# Side-chain chemistry at a minibinder interface with a DUF2914 protein

The binding site on the DUF2914 domain-containing protein from Poribacteria bacterium poses a mixed chemical problem. Its strands carry aromatic rings alongside charged groups, its loops expose polar backbone, and a helical stretch is largely hydrophobic. A binder must cover nonpolar surface without leaving buried charges or hydrogen-bonding groups unpaired.

Target sequence: MIQKLYQMLILLLAGYILGGCSEQGSGGSIMVNPARGEPVVIDAALAIAINEDRPDGITNIFYDSSEQIYLWLYWANVKGRHKIEIRWFSPDEGSDDEPHREEKREFNSPNGDQITWFYINRPLSGFTEGEWFVEVFLDDLFERSYVFDIR

Starting minibinder, 94 residues: MTLEEAFMQLRELGGYVPRKYYKGLKKIIRPYTMRIKDLIVEGNEEEAKRVKEEFKEEVKEVIKEHGSFPEDVVEEVLEEALEVVIEEVRRLLQ

Here is the predicted structure of the unmutated complex.
């Protein structure tokens, strides 16, 4: 009886920390409780591709031969102009090192929700095996980090 | 839901801190949850409740100091995940 409620909570929780498993749907606001009008990521996914603004091939496990790795984010309460910064870290970067790749983007959301996505291309030597992290900043404030594994 | 799945749920809180604090936060979660499990198995519900609250406060302080702290969300995640752990341990004792 209670299993369905816990199953939903587990799926939403996994999405907040792992960067969006396939179980996060378009209604991912259930576990989100933003303070009134505060920006928030209500859905996220790591994927092999983006198709019509949606993640395709959702996974948090990739291989060193993968061509591209995508981070897809659905924002709420982001009406107006905002700045996003994405920092990608490989296992080769120490805690104080510069990111493997950094990307900055601005958007203007007329209605307060926004789909954004970012990606990295396979390096010539391939993706380093191990744990990779993606840090997300909105308006110079840390919002979330996401983890994926290269095998 | 299994006890392992509840531990996974608690580890997902690491997404609220930058990378350099992630491993440290992850290392707090397992010892506390195992301690709570042991106390419930021993029948010491009062101490399990105290340790639960201590764990919640320690995790929240780490996230508040180093990360993005949406207080209501983090509190809800912690409470829900810990109650699942506790209820699963109680179920296994029956």

All structures and binding outcomes described here are computed predictions rather than measurements. Each mutant is made from, and compared with, the best design so far, called the reference. Mutations always refer to binder residues.

## Helix 2 and the loop before it

Mutating Lys26 to Leu is predicted to be beneficial. In helix 2, the lysine grazes target Glu131, whereas the leucine grazes target Leu18 in a shifted pose. Such marginal contacts do not explain the gain. This mutant becomes the reference.

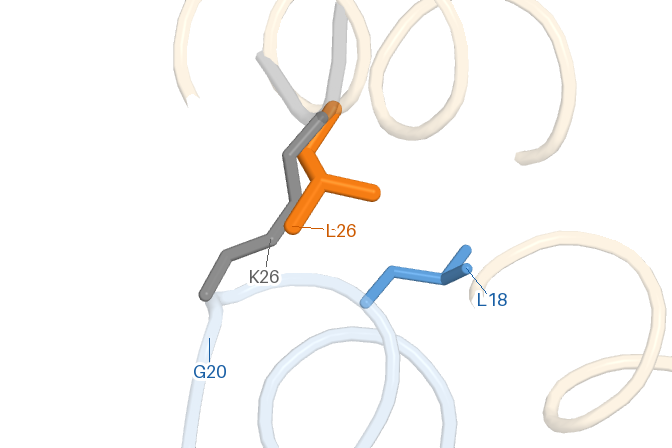
Lys26 to Leu near target Leu18 and Gly20, with the old binder laid onto the new pose, the old side chain gray, the new one orange and target residues blue. These views use one predicted model apiece and draw its polar contacts as dashes; the description keeps to bonds found in a majority of the models.

Changing Arg19 to Phe reduces predicted binding. This helix 2 arginine lies against target Phe89 and Phe133 and hydrogen-bonds to the backbone of target Glu93 and Gly94. Phenylalanine still meets both rings, in a different pose, but its side chain cannot donate hydrogen bonds. Packing alone appears to be a poor substitute, and Arg19 stays.

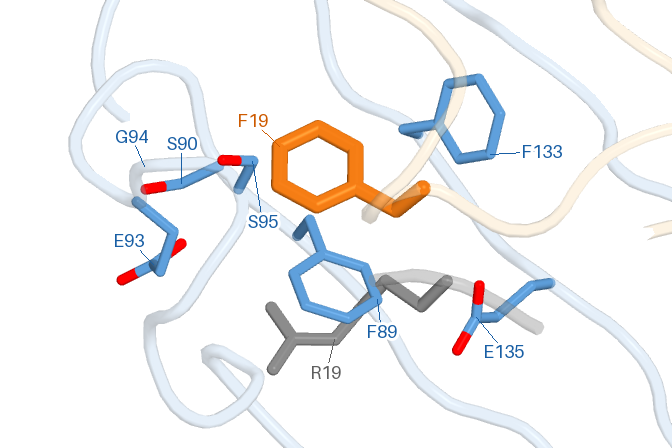
Arg19 to Phe among target Phe89, Glu93, Gly94, Phe133 and Glu135.

Mutating Pro18 to Arg improves predicted binding. The loop proline touches only target Phe142, while arginine also reaches target Phe137 and forms a salt bridge with target Glu135. The added packing and charge pairing plausibly outweigh repulsion from nearby target Arg87. The pose shifts, bringing binder Glu12 against target Ile30, and Arg18 is carried forward.

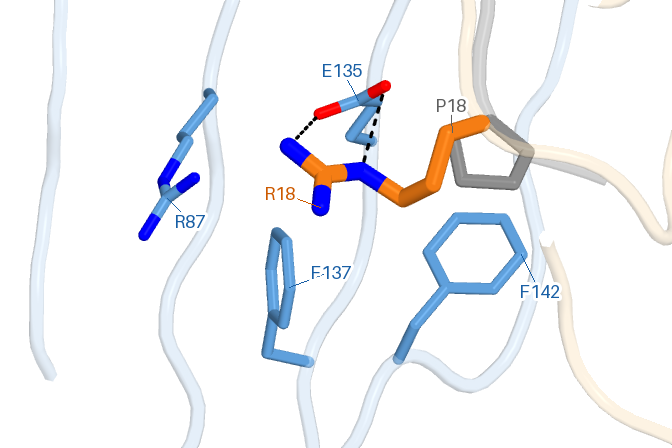
Pro18 to Arg beside target Arg87, Glu135, Phe137 and Phe142.

Farther along helix 2, Lys37 to Ile is predicted to be neutral. The lysine has no stable partner on the target, whereas isoleucine meets target Ile10 and Leu11, and helix 1 gains contacts as the pose shifts. This extra hydrophobic packing brings no evident advantage, so the reference keeps Lys37.

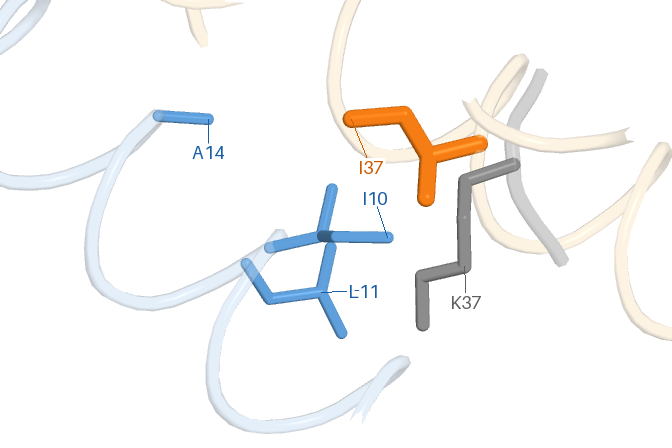
Lys37 to Ile near target Ile10, Leu11 and Ala14, with the old binder laid onto the new pose.

## Contacts with the target's loops and strands

Together, Phe69 to Leu and Leu93 to Met are predicted to be beneficial. Loop residue Phe69 makes no persistent target contact, but Leu69 rests against target Ile30. In helix 4, Leu93 brushes target Leu5, and Met93 has no lasting partner. The pose shifts, with binder Gln9 and Glu12 gaining hydrogen bonds to target Ser29 while binder Val17 loses its backbone bond to target Ser145. A better fit around the target's Ser29–Ile30 loop may account for the gain, although neither mutation is tested alone. Both enter the reference.

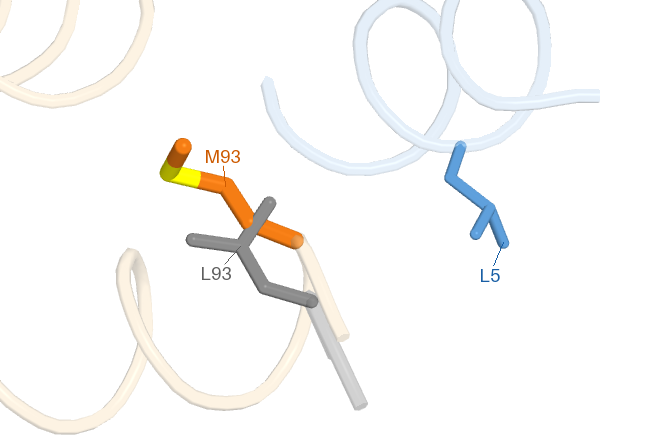
Leu93 to Met near target Leu5.

With Tyr22 to Ile, predicted binding is unchanged. The helix 2 tyrosine spans target Phe133 and Val147, and the smaller isoleucine retains only Phe133. In the shifted pose, helix 1 gains contacts with target Met31 and Arg144 but loses others, so the changes may offset each other. Tyr22 is retained.

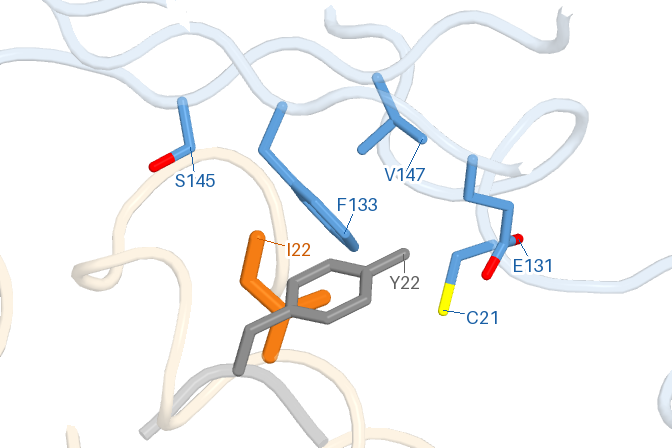
Tyr22 to Ile near target Phe133, Ser145 and Val147.

## Helix 1 and the target's helical surface

Combining Glu4 to Asp with Phe7 to Val is predicted to be deleterious. Asp4 keeps the glutamate's contact with target Tyr16 and adds a hydrogen bond to it. Phe7 sits against target Ile17, which the shorter valine scarcely reaches. Lost hydrophobic packing is a possible cause, but this pair alone cannot separate the mutations. Neither is kept.

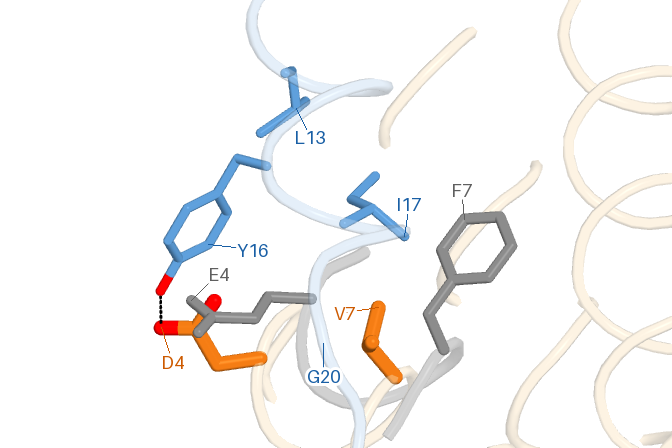
Glu4 to Asp and Phe7 to Val beside target Leu13, Tyr16, Ile17 and Gly20.

On its own, Glu4 to Asp leaves predicted binding unchanged. The shorter side chain gives up target Tyr16 and only skims target Leu18, at no apparent cost. This suggests that the preceding loss arises from Val7, alone or in combination with Asp4. The reference keeps Glu4.

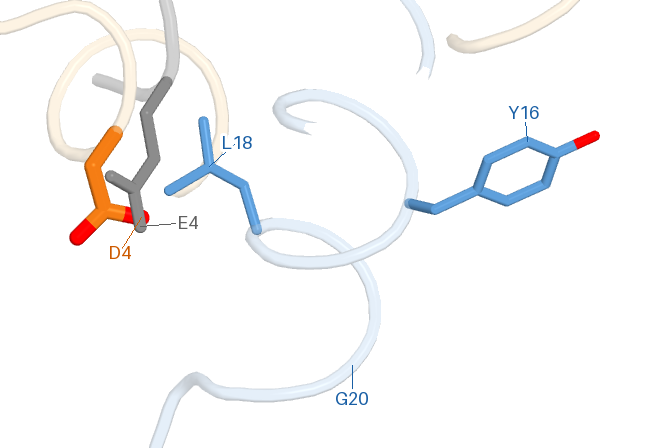
Glu4 to Asp near target Tyr16, Leu18 and Gly20.

Pairing Glu4 to Leu with Leu92 to Glu sharply reduces predicted binding. In the reference, Glu4 touches target Tyr16, and Leu92 in helix 4 has no regular target contact. The mutant cannot be placed reliably on the target, so contacts offer no explanation. A charge at position 92 might disturb the binder's own packing, but neither mutation is isolated, and both are discarded.

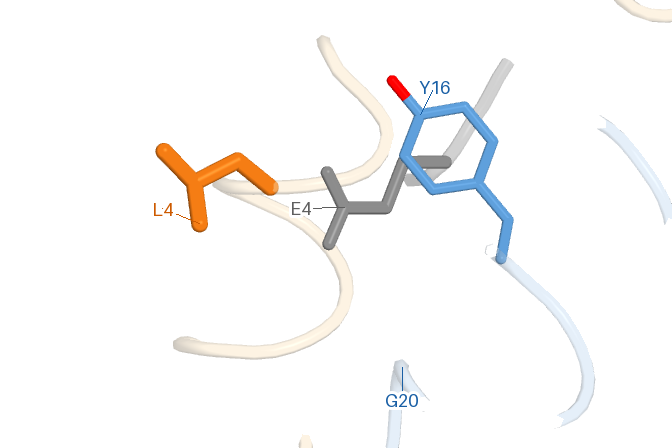
Glu4 to Leu near target Tyr16 and Gly20, with the mutant laid onto the reference pose.

The combination of Leu3 to Ala and Arg19 to Trp is predicted to be strongly deleterious. Alanine loses the leucine's packing against target Leu13. Tryptophan still meets target Phe89 and Phe133 but, like phenylalanine, lacks the arginine's hydrogen bonds to the target's Glu93–Gly94 backbone. The pose shifts, and binder Phe7, Gln9 and Tyr22 also lose contacts. Either mutation could contribute, and the reference stands.

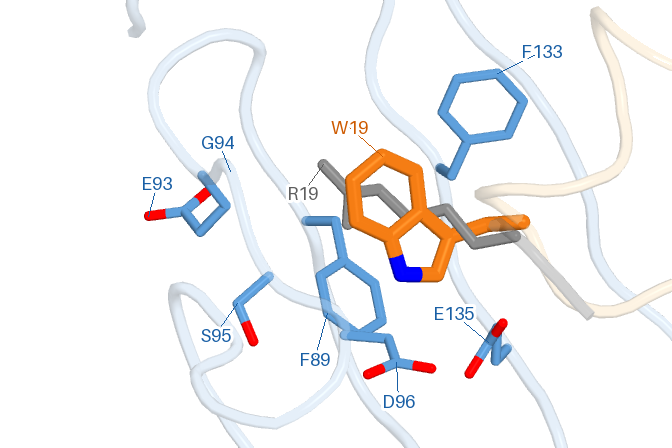
Arg19 to Trp among target Phe89, Glu93, Gly94, Phe133 and Glu135.

Introducing Glu4 to Tyr with Gly14 to Ala is predicted to be neutral. Tyrosine lies against target Tyr16 as glutamate does, and alanine, like glycine, only grazes target Ser145. Both helix 1 positions seem to accept the added bulk without profiting from it. Neither mutation is adopted.

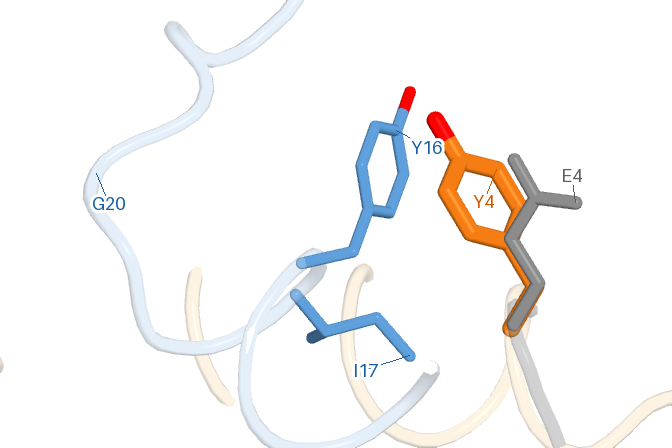
Glu4 to Tyr beside target Tyr16, Ile17 and Gly20.

## Polar groups on the target's strands

Changing Ser68 to Lys leaves predicted binding unchanged. Either residue in this binder loop contacts target Phe142 and Glu143, but the serine's hydrogen bond to the Glu143 backbone gives way to a salt bridge with its side chain. As the pose shifts, binder Tyr16 loses its bond to the backbone of target Ile30. The exchange appears roughly even, and Ser68 remains.

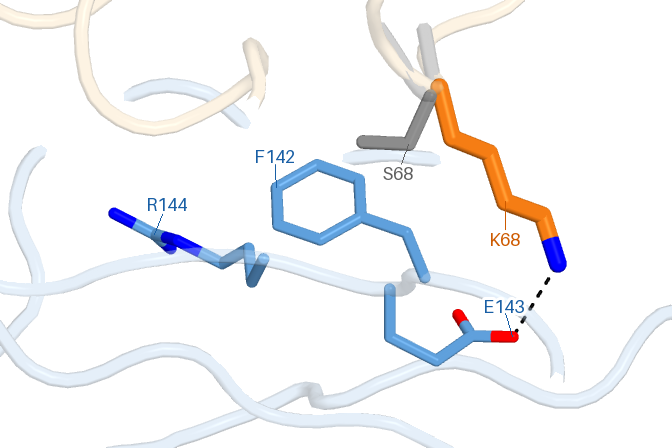
Ser68 to Lys beside target Phe142, Glu143 and Arg144.

Mutating Arg19 to Asn is predicted to be deleterious. Asparagine hydrogen-bonds to target Glu135 and Ser145 and still touches target Phe133, but loses target Phe89 and the Glu93–Gly94 backbone. Binder Gly15 also loses a hydrogen bond to target Ser145. Polarity without arginine's reach seems insufficient, so Arg19 is kept.

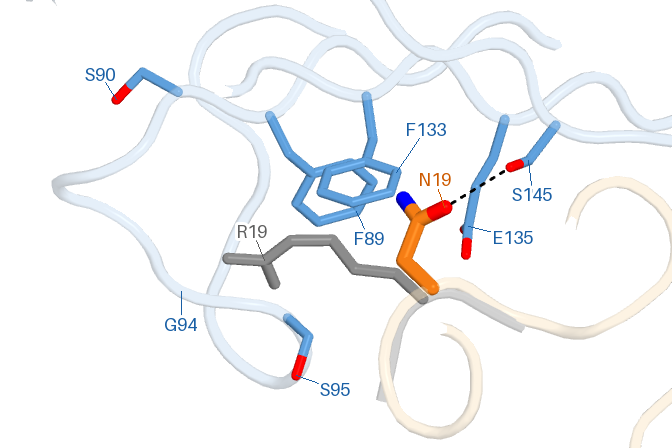
Arg19 to Asn among target Phe89, Gly94, Phe133, Glu135 and Ser145.

## Helices 4 and 2

In helix 4, Val77 to Phe greatly reduces predicted binding. Valine sits against target Ile30, as do binder Leu13, Tyr16 and Leu69. No dependable pose emerges for the mutant, so its contacts are unknown, but a bulky ring may overcrowd this cluster. The reference retains Val77.

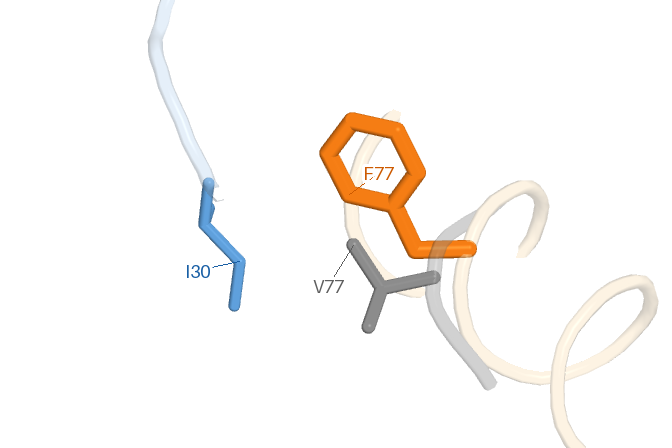
Val77 to Phe beside target Ile30, with the mutant laid onto the reference pose.

In helix 2, Lys23 to Met is predicted to be neutral. Lysine only brushes target Glu131, and methionine finds no consistent partner, suggesting that this charge contributes little. Binder Leu3 also loses contact with target Leu13. The mutation is not carried forward.

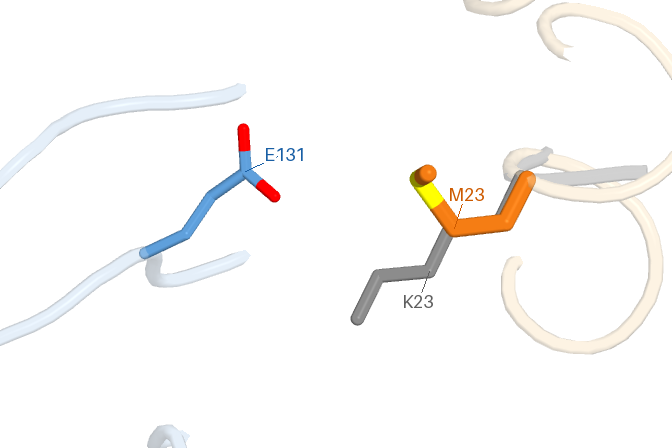
Lys23 to Met near target Glu131.

With Met34 to Gln, predicted binding is unchanged. Neither side chain steadily engages the target from this helix 2 position, which may explain the tolerance. The pose shifts, and binder Leu3 and Phe7 lose their packing against the target helix without an evident penalty. Met34 stays.

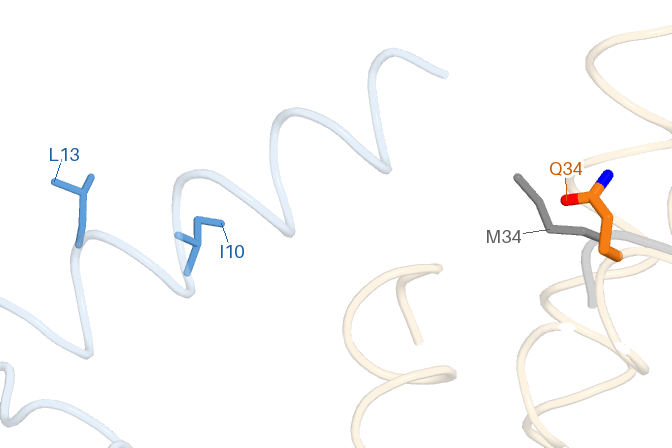
Met34 to Gln near target Ile10 and Leu13.

## The complete interface

The best design overall carries Pro18 to Arg, Lys26 to Leu, Phe69 to Leu and Leu93 to Met. Its predicted binding is greatly improved over the start, and its interface is modelled with confidence.

Final sequence: MTLEEAFMQLRELGGYVRRKYYKGLLKIIRPYTMRIKDLIVEGNEEEAKRVKEEFKEEVKEVIKEHGSLPEDVVEEVLEEALEVVIEEVRRLMQ

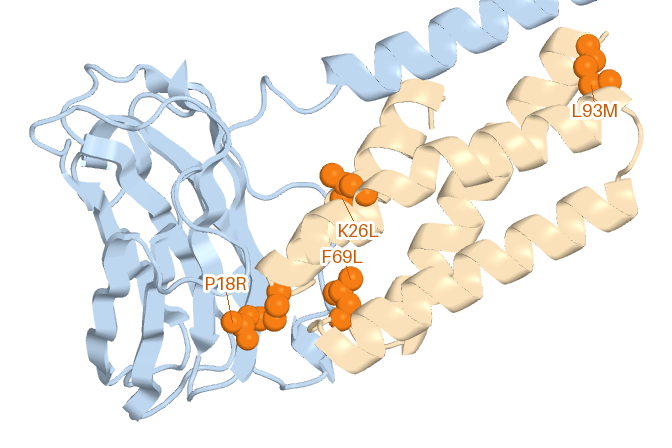
The final complex, with the target pale blue, the binder pale orange and side chains that differ from the start shown as orange spheres.

Against the target's strands, the predictions favor long, positively charged side chains that both pack and make polar contacts. Binder Arg18 covers target Phe137 and Phe142 while pairing with target Glu135. Binder Arg19 lies across target Phe89 and Phe133 and reaches the loop backbone. Around them, binder Gly15 bonds backbone to backbone with target Ser145, and binder Lys20 and Asp72 pair with target Asp96 and Arg36, respectively, although these positions are not varied.

Around target Ile30, the favored arrangement combines aliphatic binder residues Leu13, Leu69 and Val77 with hydrogen bonds to the target loop from binder Gln9, Glu12 and Tyr16. Phenylalanine appears preferable to valine at binder position 7, though its target contact can lapse without penalty. Leucine is favored over lysine at position 26 for reasons the contacts leave open.

The predictions argue against aromatic or short polar replacements for binder Arg19, a bulky ring at position 77, and the combination of Leu4 with Glu92. Binder positions 22, 23, 34, 37 and 68 tolerate the substitutions tried, but an added hydrophobic contact or salt bridge there does not by itself improve predicted binding.